Antibody Fv designs against a Nitrososphaeria MoaD/ThiS family protein

The starting design is an antibody Fv whose VH and VL loops meet around a stretch near the C terminus of the target, a MoaD/ThiS family protein from a Nitrososphaeria archaeon. Numbering runs sequentially along each chain, with no antibody scheme applied.

Starting design: VH: EVKLEESGGGLVQPGGSMKLSCVASGFTSDNFVLNWVRQSPEKGLEWVAEIDMYGNSDVTYYAESVKGRFTISSDKSKRSVYLQMNNLRAEDTGIYFCSLVGRSGEYWGQGTLVTVSS VL: QAVVTQESALTTSPGETVTLTCRSSTGAVTIINFANWVQEKPDHLFTGLIGGSSNRTPGVPARFSGSLIGDKAALTITGAQTDDEAIYFCALWIDDAWVFGGGTKLTVL

Target: MKIEFIGPLKKVAGVSGLELTIDGEKKLLDVLRMLPESLKERILESSGEISPEIMVLVNGVEVKSLGLENMHVKESDRIILIPIIHGGAFRDFN

Backbone model:
């Protein structure tokens, strides 16, 4: 499975993405919780939920807009993490 | 609500230094993105530098034309962002704006004039 | 170096719909380019309109909308007003830098 980091997340990670090997299906949140602490600080809330300031795409589909935060992911899936405040993408708190 | 106030512009000789300030008020998040953008008749709008402020760490970016000469920084206790400009050149002349993106939208300051001339 | 291209000038009339476009020399404009639209009025009065391709700053009139159309970012003004006469800049995030277009002068007659 591939995880891609956009904008400031690339600099925090020191790489543009990661490849992970998983067997069968895992919860999306469990995959995100496996990331290094420096990334998790920006991607996750203290509750363990996805930060409202991060857009998560799974195979090009935005997870939060479809209520799919609890979805499962598999080895063939592609995850893209996008900081939505960057460039004025943030509007969920208005 | 959100207000941005730039200051620190003026006349400076080539090779000189100057520090610009942007004071931000009225936002409710610790996480925001601030950019310096300059305008000149010759180049139009030109992006200069960015600081992304998330939690305890900041990420910075610079235009190639200013890299190594300019430094963007913040003082979160003063709600201020700075642009330190060193080794100034005539082509750095322009009106410098700060622009902030946060939870409540995108906002621009009034600009501060920087003139680099002998 | 990436180049962002906009129409140099467009003319419309009050009540008409007009669309401004923003093209990248590096390829199609997508959500990772964070397309940004800014209005300039005299004297150097800048107002952020749209960020992240389609997100309107609170207080910006609903007649302004942003989208991705084909390979370009677009700003659409639905029901243009005489007060919309201004210069409109787009900016795209490309290779860890913001790149501004040359601006579109919109005339409303």
């Amino acid at each position: 499975m591939k995880i891609e980091f956009i904008g400031p997340l690339k600099k925090v990670a020191g790489v543009s993405g990661l490849e992970l090997t998983i067997d069968g299906e895992k919860k999306l949140l469990d995959v995100l919780r496996m990331l290094p602490e420096s990334l998790k600080e920006r991607i996750l809330e203290s509750s363990g939920e996805i930060s409202p300031e991060i857009m998560v795409l799974v195979n090009g589909v935005e997870v939060k807009s479809l209520g799919l935060e609890n979805m499962h992911v598999k080895e063939s899936d592609r995850i893209i993490l996008i900081p939505i405040i960057h460039g004025g993408a943030f509007r969920d708190f208005n | 609500e959100v207000k941005l106030e730039e200051s620190g512009g003026g006349l400076v000789q080539p090779g000189g230094s100057m520090k610009l300030s942007c004071v931000a008020s009225g936002f409710t998040s610790d996480n925001f993105v601030l950019n310096w953008v300059r305008q000149s008749p010759e180049k139009g709008l030109e992006w200069v530098a960015e600081i992304d402020m998330y939690g305890n760490s900041d990420v910075t970016y610079y235009a190639e034309s200013v890299k190594g000469r300019f430094t963007i920084s913040s003082d979160k206790s003063k709600r201020s962002v700075y642009l330190q400009m060193n080794n100034l050149r005539a082509e750095d002349t322009g009106i410098y704006f700060c622009s902030l993106v946060g939870r409540s939208g995108e906002y621009w300051g009034q600009g501060t004039l920087v003139t680099v001339s002998s | 170096q990436a180049v962002v291209t906009q129409e140099s000038a467009l003319t419309t009339s009050p009540g008409e719909t007009v669309t401004l476009t923003c093209r990248s020399s590096t390829g199609a404009v997508t959500i990772i380019n964070f397309a940004n639209w800014v209005q300039e009025k005299p004297d150097h009065l800048f107002t952020g309109l749209i960020g992240g391709s389609s997100n309107r700053t609170p207080g910006v009139p609903a007649r302004f909308s942003g989208s991705l159309i084909g390979d370009k970012a677009a700003l659409t003004i639905t029901g243009a007003q005489t007060d919309d006469e201004a210069i409109y800049f787009c900016a795209l995030w490309i290779d860890d830098a913001w790149v501004f277009g040359g601006g579109t002068k919109l005339t409303v007659l």

Target I85, H86, G87 and G88 lie between the two domains, touched by VH V33, E50 and V101 and by VL F34, N36, G52, W93 and W98. Around this centre, VH CDR-H2 reaches target P8, K11 and R42, and VL CDR-L1 covers target I6, M55 and I82. Salt bridges join VH R103 to target E53 and VL D96 to target K10.

All structures and binding effects here are computed, with outcomes predicted from modelled interfaces and none measured. Each mutant is made from and compared with the current lead, initially the starting design.

VL N55L, in CDR-L2, scores below the starting design. The asparagine rests against target A89 and R91, whereas leucine only grazes A89, and VL W98 loses its contact with target G87. A polar side chain may be the better neighbour for this arginine-bearing loop.

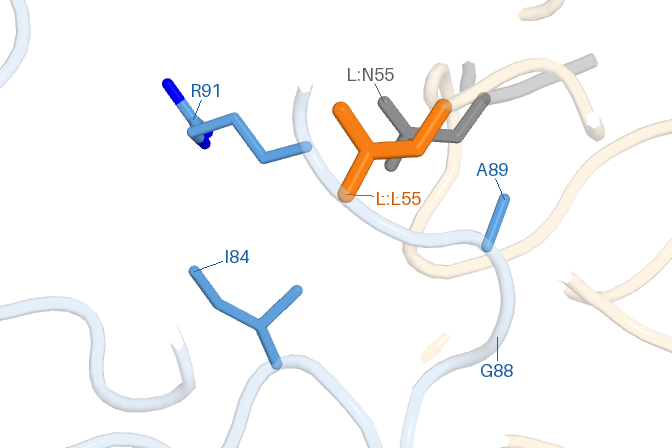
VL N55L near target I84, G88, A89 and R91, with the old side chain in gray, the new one in orange and target residues in blue. The close-ups each come from a single predicted structure, whose polar contacts are dashed; some don't hold up in repeat predictions, and the text doesn't count them.

VH D52G, in CDR-H2, is predicted to impair binding. The aspartate lies against target P8, and glycine makes no lasting contact. VH Y54 moves from target R42 to P8 and I85, and VH S57 loses its backbone hydrogen bond to R42, although VL N55 gains a bond to the target G88 backbone. Glycine's flexibility may unsettle the loop.

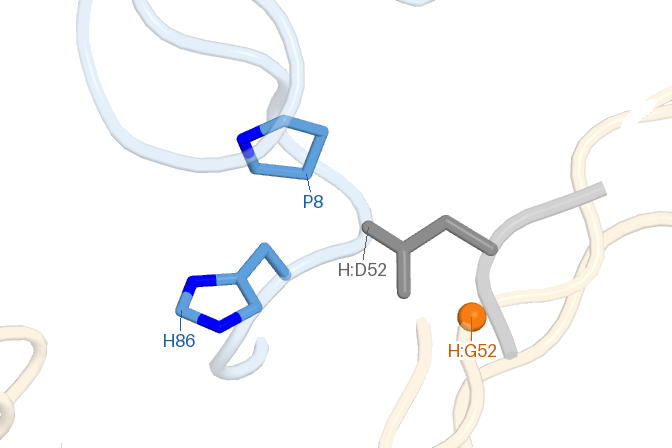
VH D52G with target P8 and H86.

VL F34Y, in CDR-L1, underperforms in silico. Phenylalanine sits among target I6, I82, H86 and G87. Tyrosine hydrogen-bonds to the target P83 backbone and lies along P83 to H86, in a shifted pose. Some new contacts form, but VH N31 loses its bond to target E53, VH V33 leaves I85 and VH D52 leaves P8. Accommodating the hydroxyl seems to cost more than its bond returns.

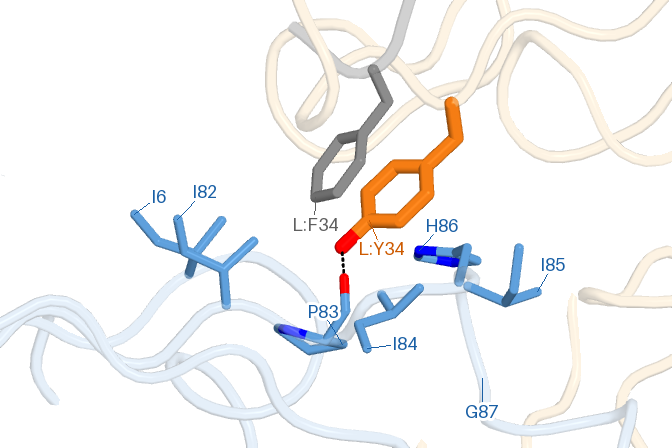
VL F34Y with target I6, I82 and P83 to G87.

VH E50V scores level with the current lead, which stays unchanged. The glutamate's hydrogen bond to target H86 gives way to a faint contact with G87. The bonds from VH N31 to target E53 and from the VH S57 side chain to R42 also go, while VH Y54 picks up I85. The contacts do not explain why these losses cost so little.

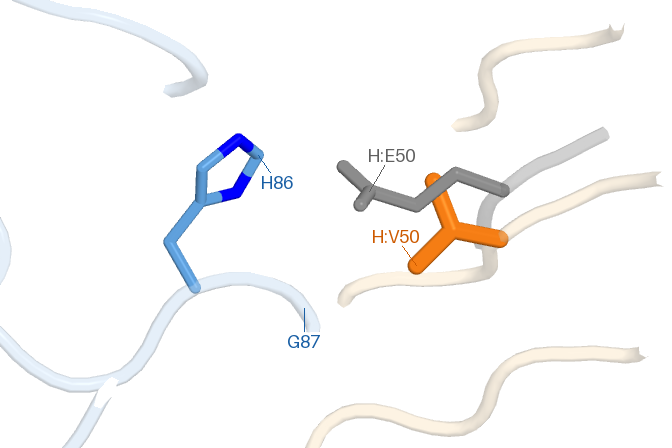
VH E50V with target H86 and G87.

VH V101A, in CDR-H3, makes no clear difference to predicted binding. Valine touches target I85 and G88, and alanine keeps only G88. VH Y54 now meets I85, which may compensate for the shorter side chain.

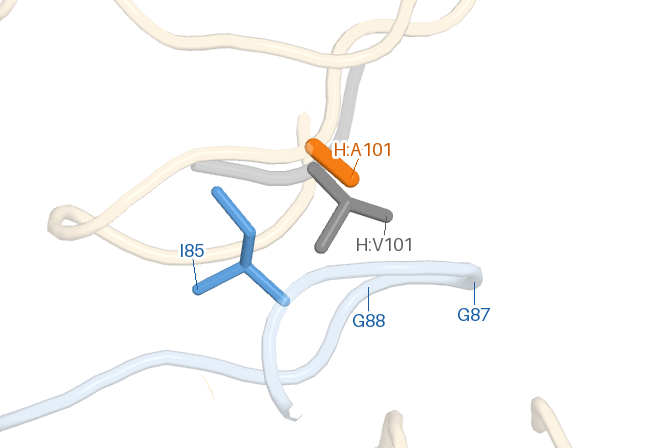
VH V101A with target I85, G87 and G88.

VL W93L, in CDR-L3, scores far below the current lead. Tryptophan lies against target H86, and with leucine the complex cannot be placed reliably, so there are no new contacts to interpret. The broad indole ring probably gives the histidine a surface that leucine cannot supply.

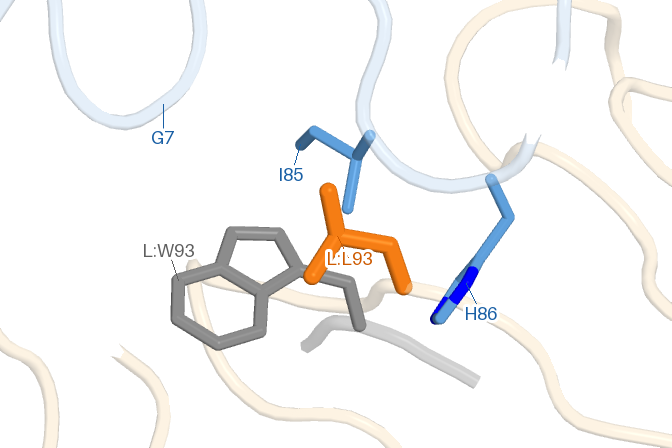
VL W93L with target G7, I85 and H86.

VH N56K, in CDR-H2, performs about like the current lead in silico. Asparagine only brushes target E41, while lysine rests against it. The charges are complementary, but no salt bridge appears, and the closer contact brings no evident gain.

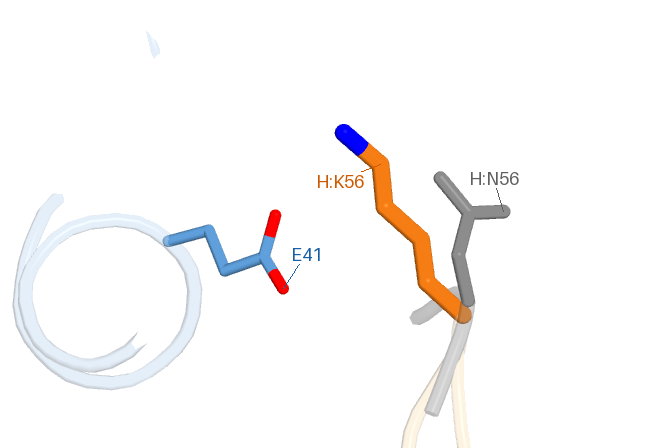
VH N56K with target E41.

VL I31F, in CDR-L1, is predicted to impair binding. Isoleucine contacts target M55, and phenylalanine contacts I82 instead. Both partners are hydrophobic, so the difference is probably one of shape, with the ring leaving M55 for a residue that VL F34 already covers.

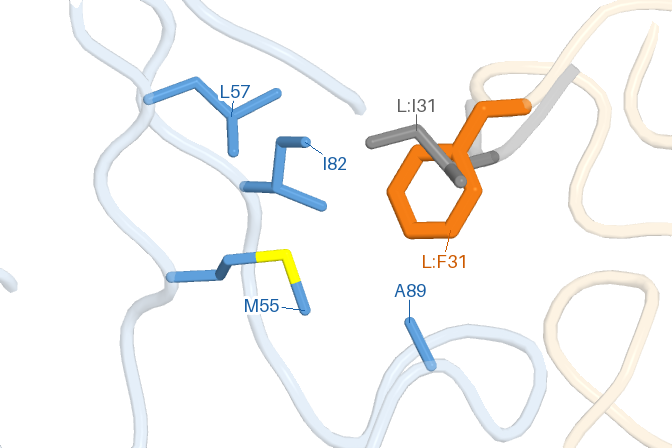
VL I31F with target M55, L57, I82 and A89.

VH Y54E, in CDR-H2, leaves predicted binding about unchanged. Tyrosine leans on target R42, whereas glutamate touches I85 and comes near the like-charged E53. The VH S57 side chain loses its bond to target R42, and VL W98 loses G87. That all this is tolerated suggests the tyrosine contributes little overall.

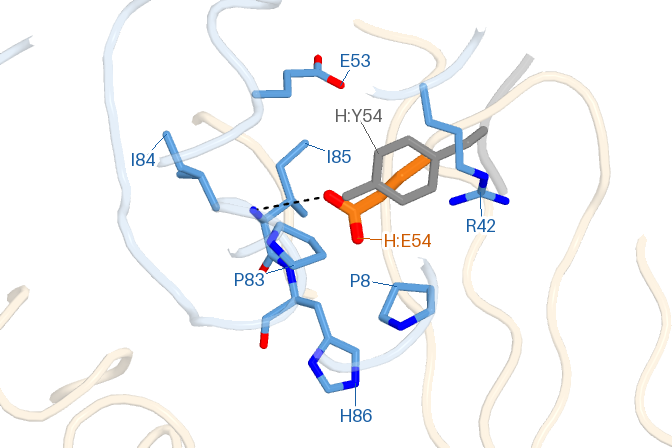
VH Y54E with target P8, R42, E53 and P83 to H86.

VH D58W, also in CDR-H2, scores on a par with the current lead. Either side chain only skims target R42, although with tryptophan the backbone bond from VH S57 to R42 is lost. The position seems too peripheral for a large ring to find useful surface.

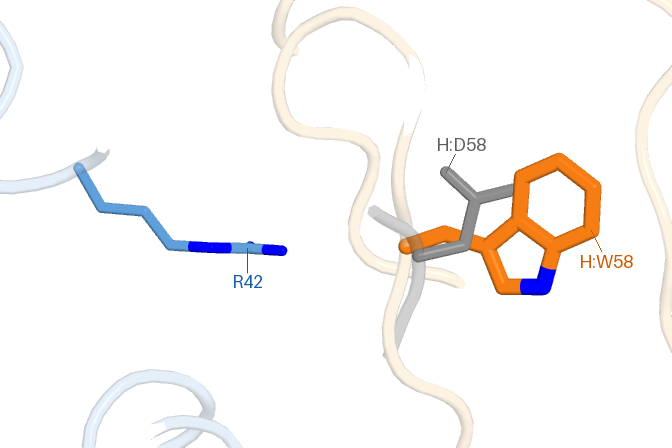
VH D58W with target R42.

VH V101H outperforms the starting design in silico and becomes the current lead. Histidine gives up valine's contact with target I85, keeps G88 and adds a hydrogen bond to the H86 backbone, while VL W98 loses G87. Since alanine here is neutral, the gain probably comes from the imidazole reaching a backbone group that neither aliphatic side chain can bond with.

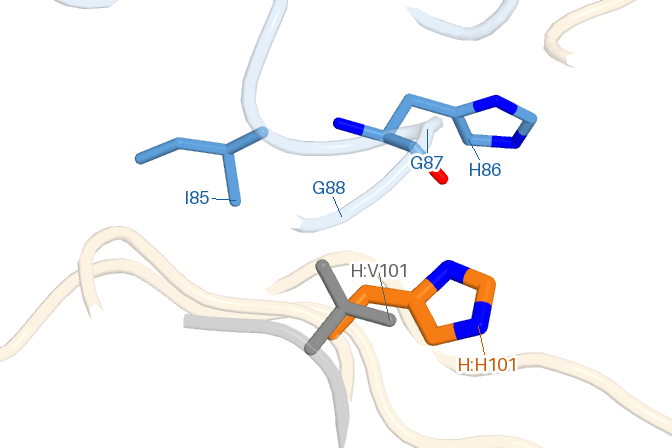
VH V101H with target I85, H86, G87 and G88.

On this new background, VH S57N in CDR-H2 scores about the same as the current lead and is not kept. Serine makes backbone and side-chain hydrogen bonds with target R42, and asparagine bonds to the neighbouring E41 instead. It looks like an even exchange of polar partners.

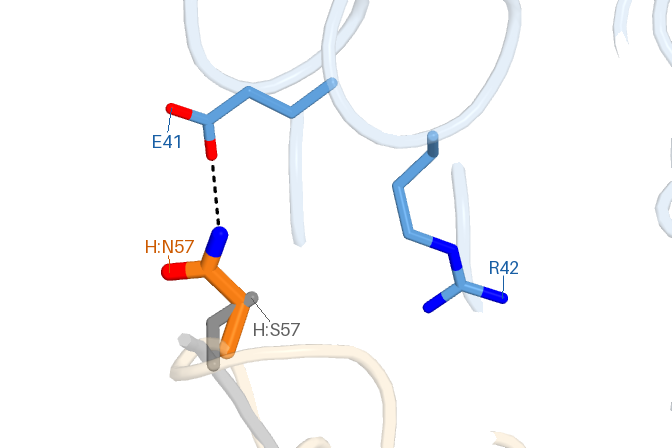
VH S57N with target E41 and R42.

VH Y54R is predicted to impair binding severely. The tyrosine's contact is with target R42, and the arginine mutant yields no trustworthy binding pose. A long positive side chain beside R42 could be repelled, which would fit the tolerance of glutamate, but no modelled contact confirms this.

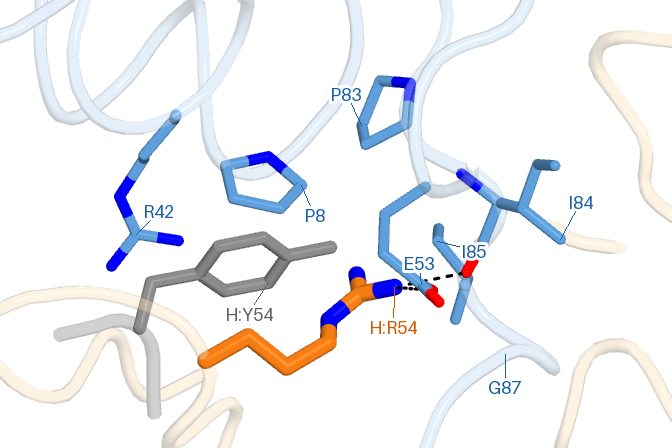
VH Y54R with target P8, R42, E53, P83, I84, I85 and G87.

VL D96I, in CDR-L3, scores below the current lead. Aspartate forms a salt bridge with target K10, and isoleucine finds no stable partner. VH H101 gains a contact with target G87, apparently too little to replace the charge pair.

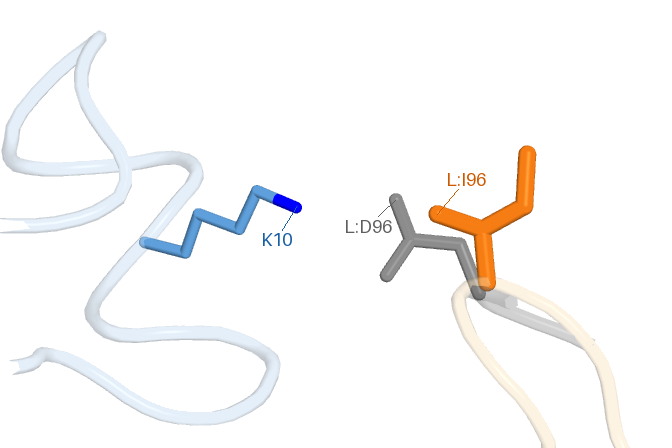
VL D96I with target K10.

VH Y54A is predicted to improve binding and is carried forward, making VH Y54A/V101H the current lead. Alanine hardly reaches target R42, where tyrosine rested, and the VH S57 side chain loses its bond to R42. In return VH D52 makes a backbone hydrogen bond with R42, VH H101 bonds to the target G88 backbone, and VL I31 sits against target M55. Removing bulk may let the neighbours settle closer, something the longer glutamate and arginine would not allow as readily.

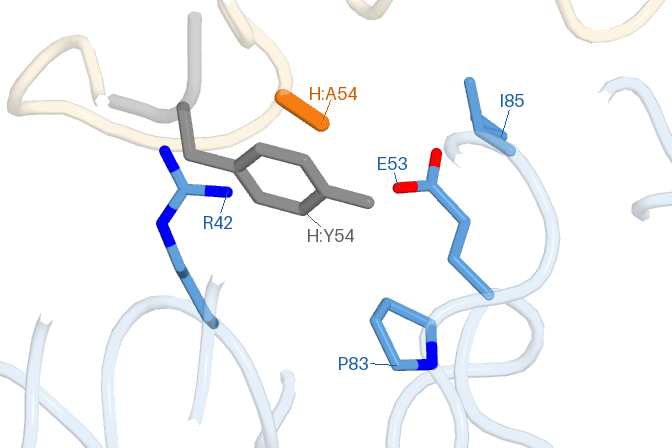
VH Y54A with target R42, E53, P83 and I85.

VL G51A, a framework edit next to CDR-L2, underperforms the current lead in silico. Glycine lightly borders target G87, G88 and A89, and alanine presses on G88. Hydrogen bonds from VH H101 to the target G88 backbone and from VL N36 to the G87 backbone disappear, as does the contact of VL P58 with target F90. Even a methyl group seems to crowd this glycine-rich stretch.

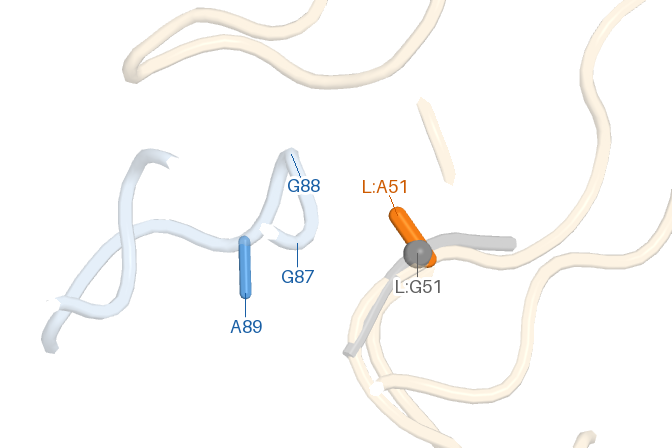
VL G51A with target G87, G88 and A89.

VL F34L scores far below the current lead. Of the phenylalanine's partners, target I6, I82, H86 and G87, leucine retains only G87. VL I32 also loses target I82, and VH D52 loses its backbone bond to R42. Together with the tyrosine result, this suggests a site that needs a full aromatic ring without a polar tip.

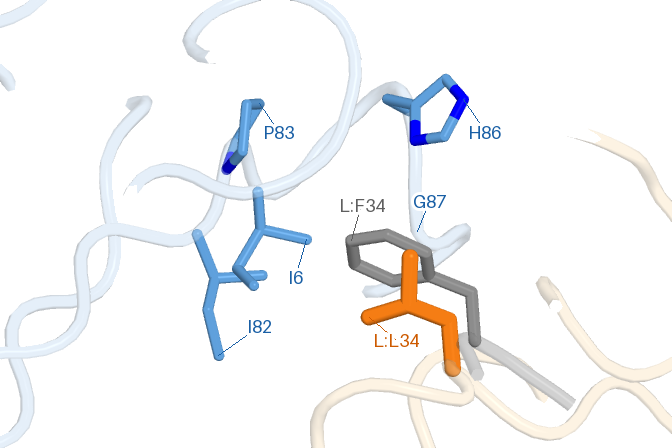
VL F34L with target I6, I82, P83, H86 and G87.

VH H101F is predicted to impair binding sharply. Phenylalanine touches target G87 and G88 but cannot make histidine's hydrogen bonds to the H86 and G88 backbone, and the backbone bond from VH D52 to target R42 goes too. Across valine, alanine, histidine and phenylalanine, the pattern suggests that a ring pays here only if it can also hydrogen-bond.

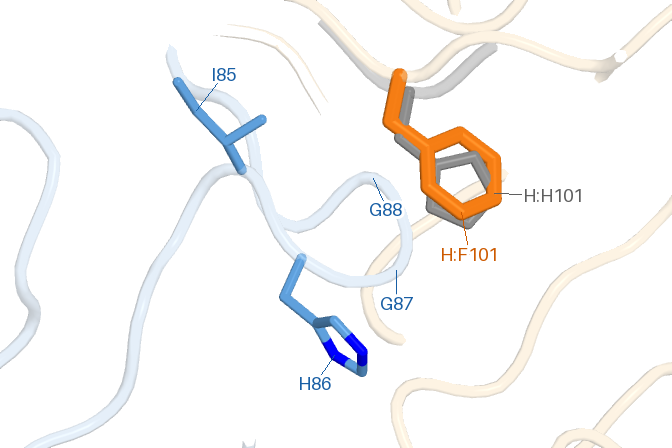
VH H101F with target I85, H86, G87 and G88.

The best design overall is VH Y54A/V101H. It scores far above the starting design, and its interface is predicted with confidence. In that model VH D52 also forms a salt bridge with target R42, and VH N56 hydrogen-bonds to target E41.

Final design: VH: EVKLEESGGGLVQPGGSMKLSCVASGFTSDNFVLNWVRQSPEKGLEWVAEIDMAGNSDVTYYAESVKGRFTISSDKSKRSVYLQMNNLRAEDTGIYFCSLHGRSGEYWGQGTLVTVSS VL: QAVVTQESALTTSPGETVTLTCRSSTGAVTIINFANWVQEKPDHLFTGLIGGSSNRTPGVPARFSGSLIGDKAALTITGAQTDDEAIYFCALWIDDAWVFGGGTKLTVL

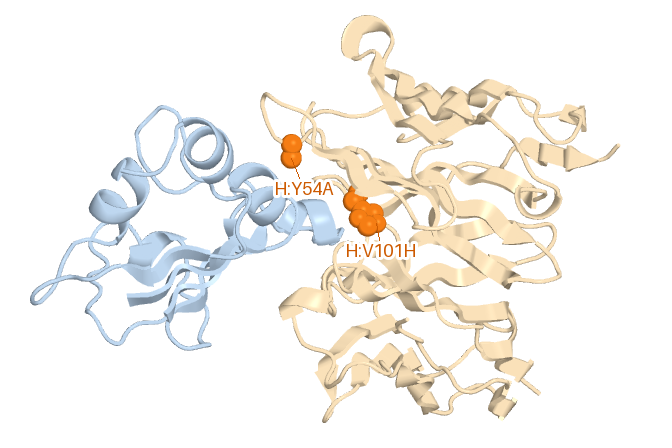
The whole final complex, with the target in pale blue, the binder in pale orange and the side chains that differ from the start as orange spheres.

The predictions favor a binder that holds target H86 to G88 with both aromatic packing and hydrogen bonds to its backbone. That means tryptophan at VL 93 against H86, phenylalanine at VL 34 bridging to the target's I6 and I82, and histidine at VH 101. Glycine at VL 51 appears to leave room for this stretch, whose G87 backbone also bonds to VL N36 and G52. Around the centre, they favor alanine at VH 54 and aspartate at VH 52 near target R42, aspartate at VL 96 opposite target K10, isoleucine at VL 31 on target M55, and asparagine at VL 55 beside target A89. VH 50, 56, 57 and 58 each tolerate the one substitution tried, without gain.

The changes to avoid, on these predictions, are leucine in place of either VL aromatic at 34 or 93, phenylalanine at VH 101 and arginine at VH 54, which carry the largest penalties. Also disfavored are a hydroxyl on the VL 34 ring, added bulk at VL 31 or 51, glycine at VH 52, and hydrophobic replacements for the polar residues at VL 55 and 96.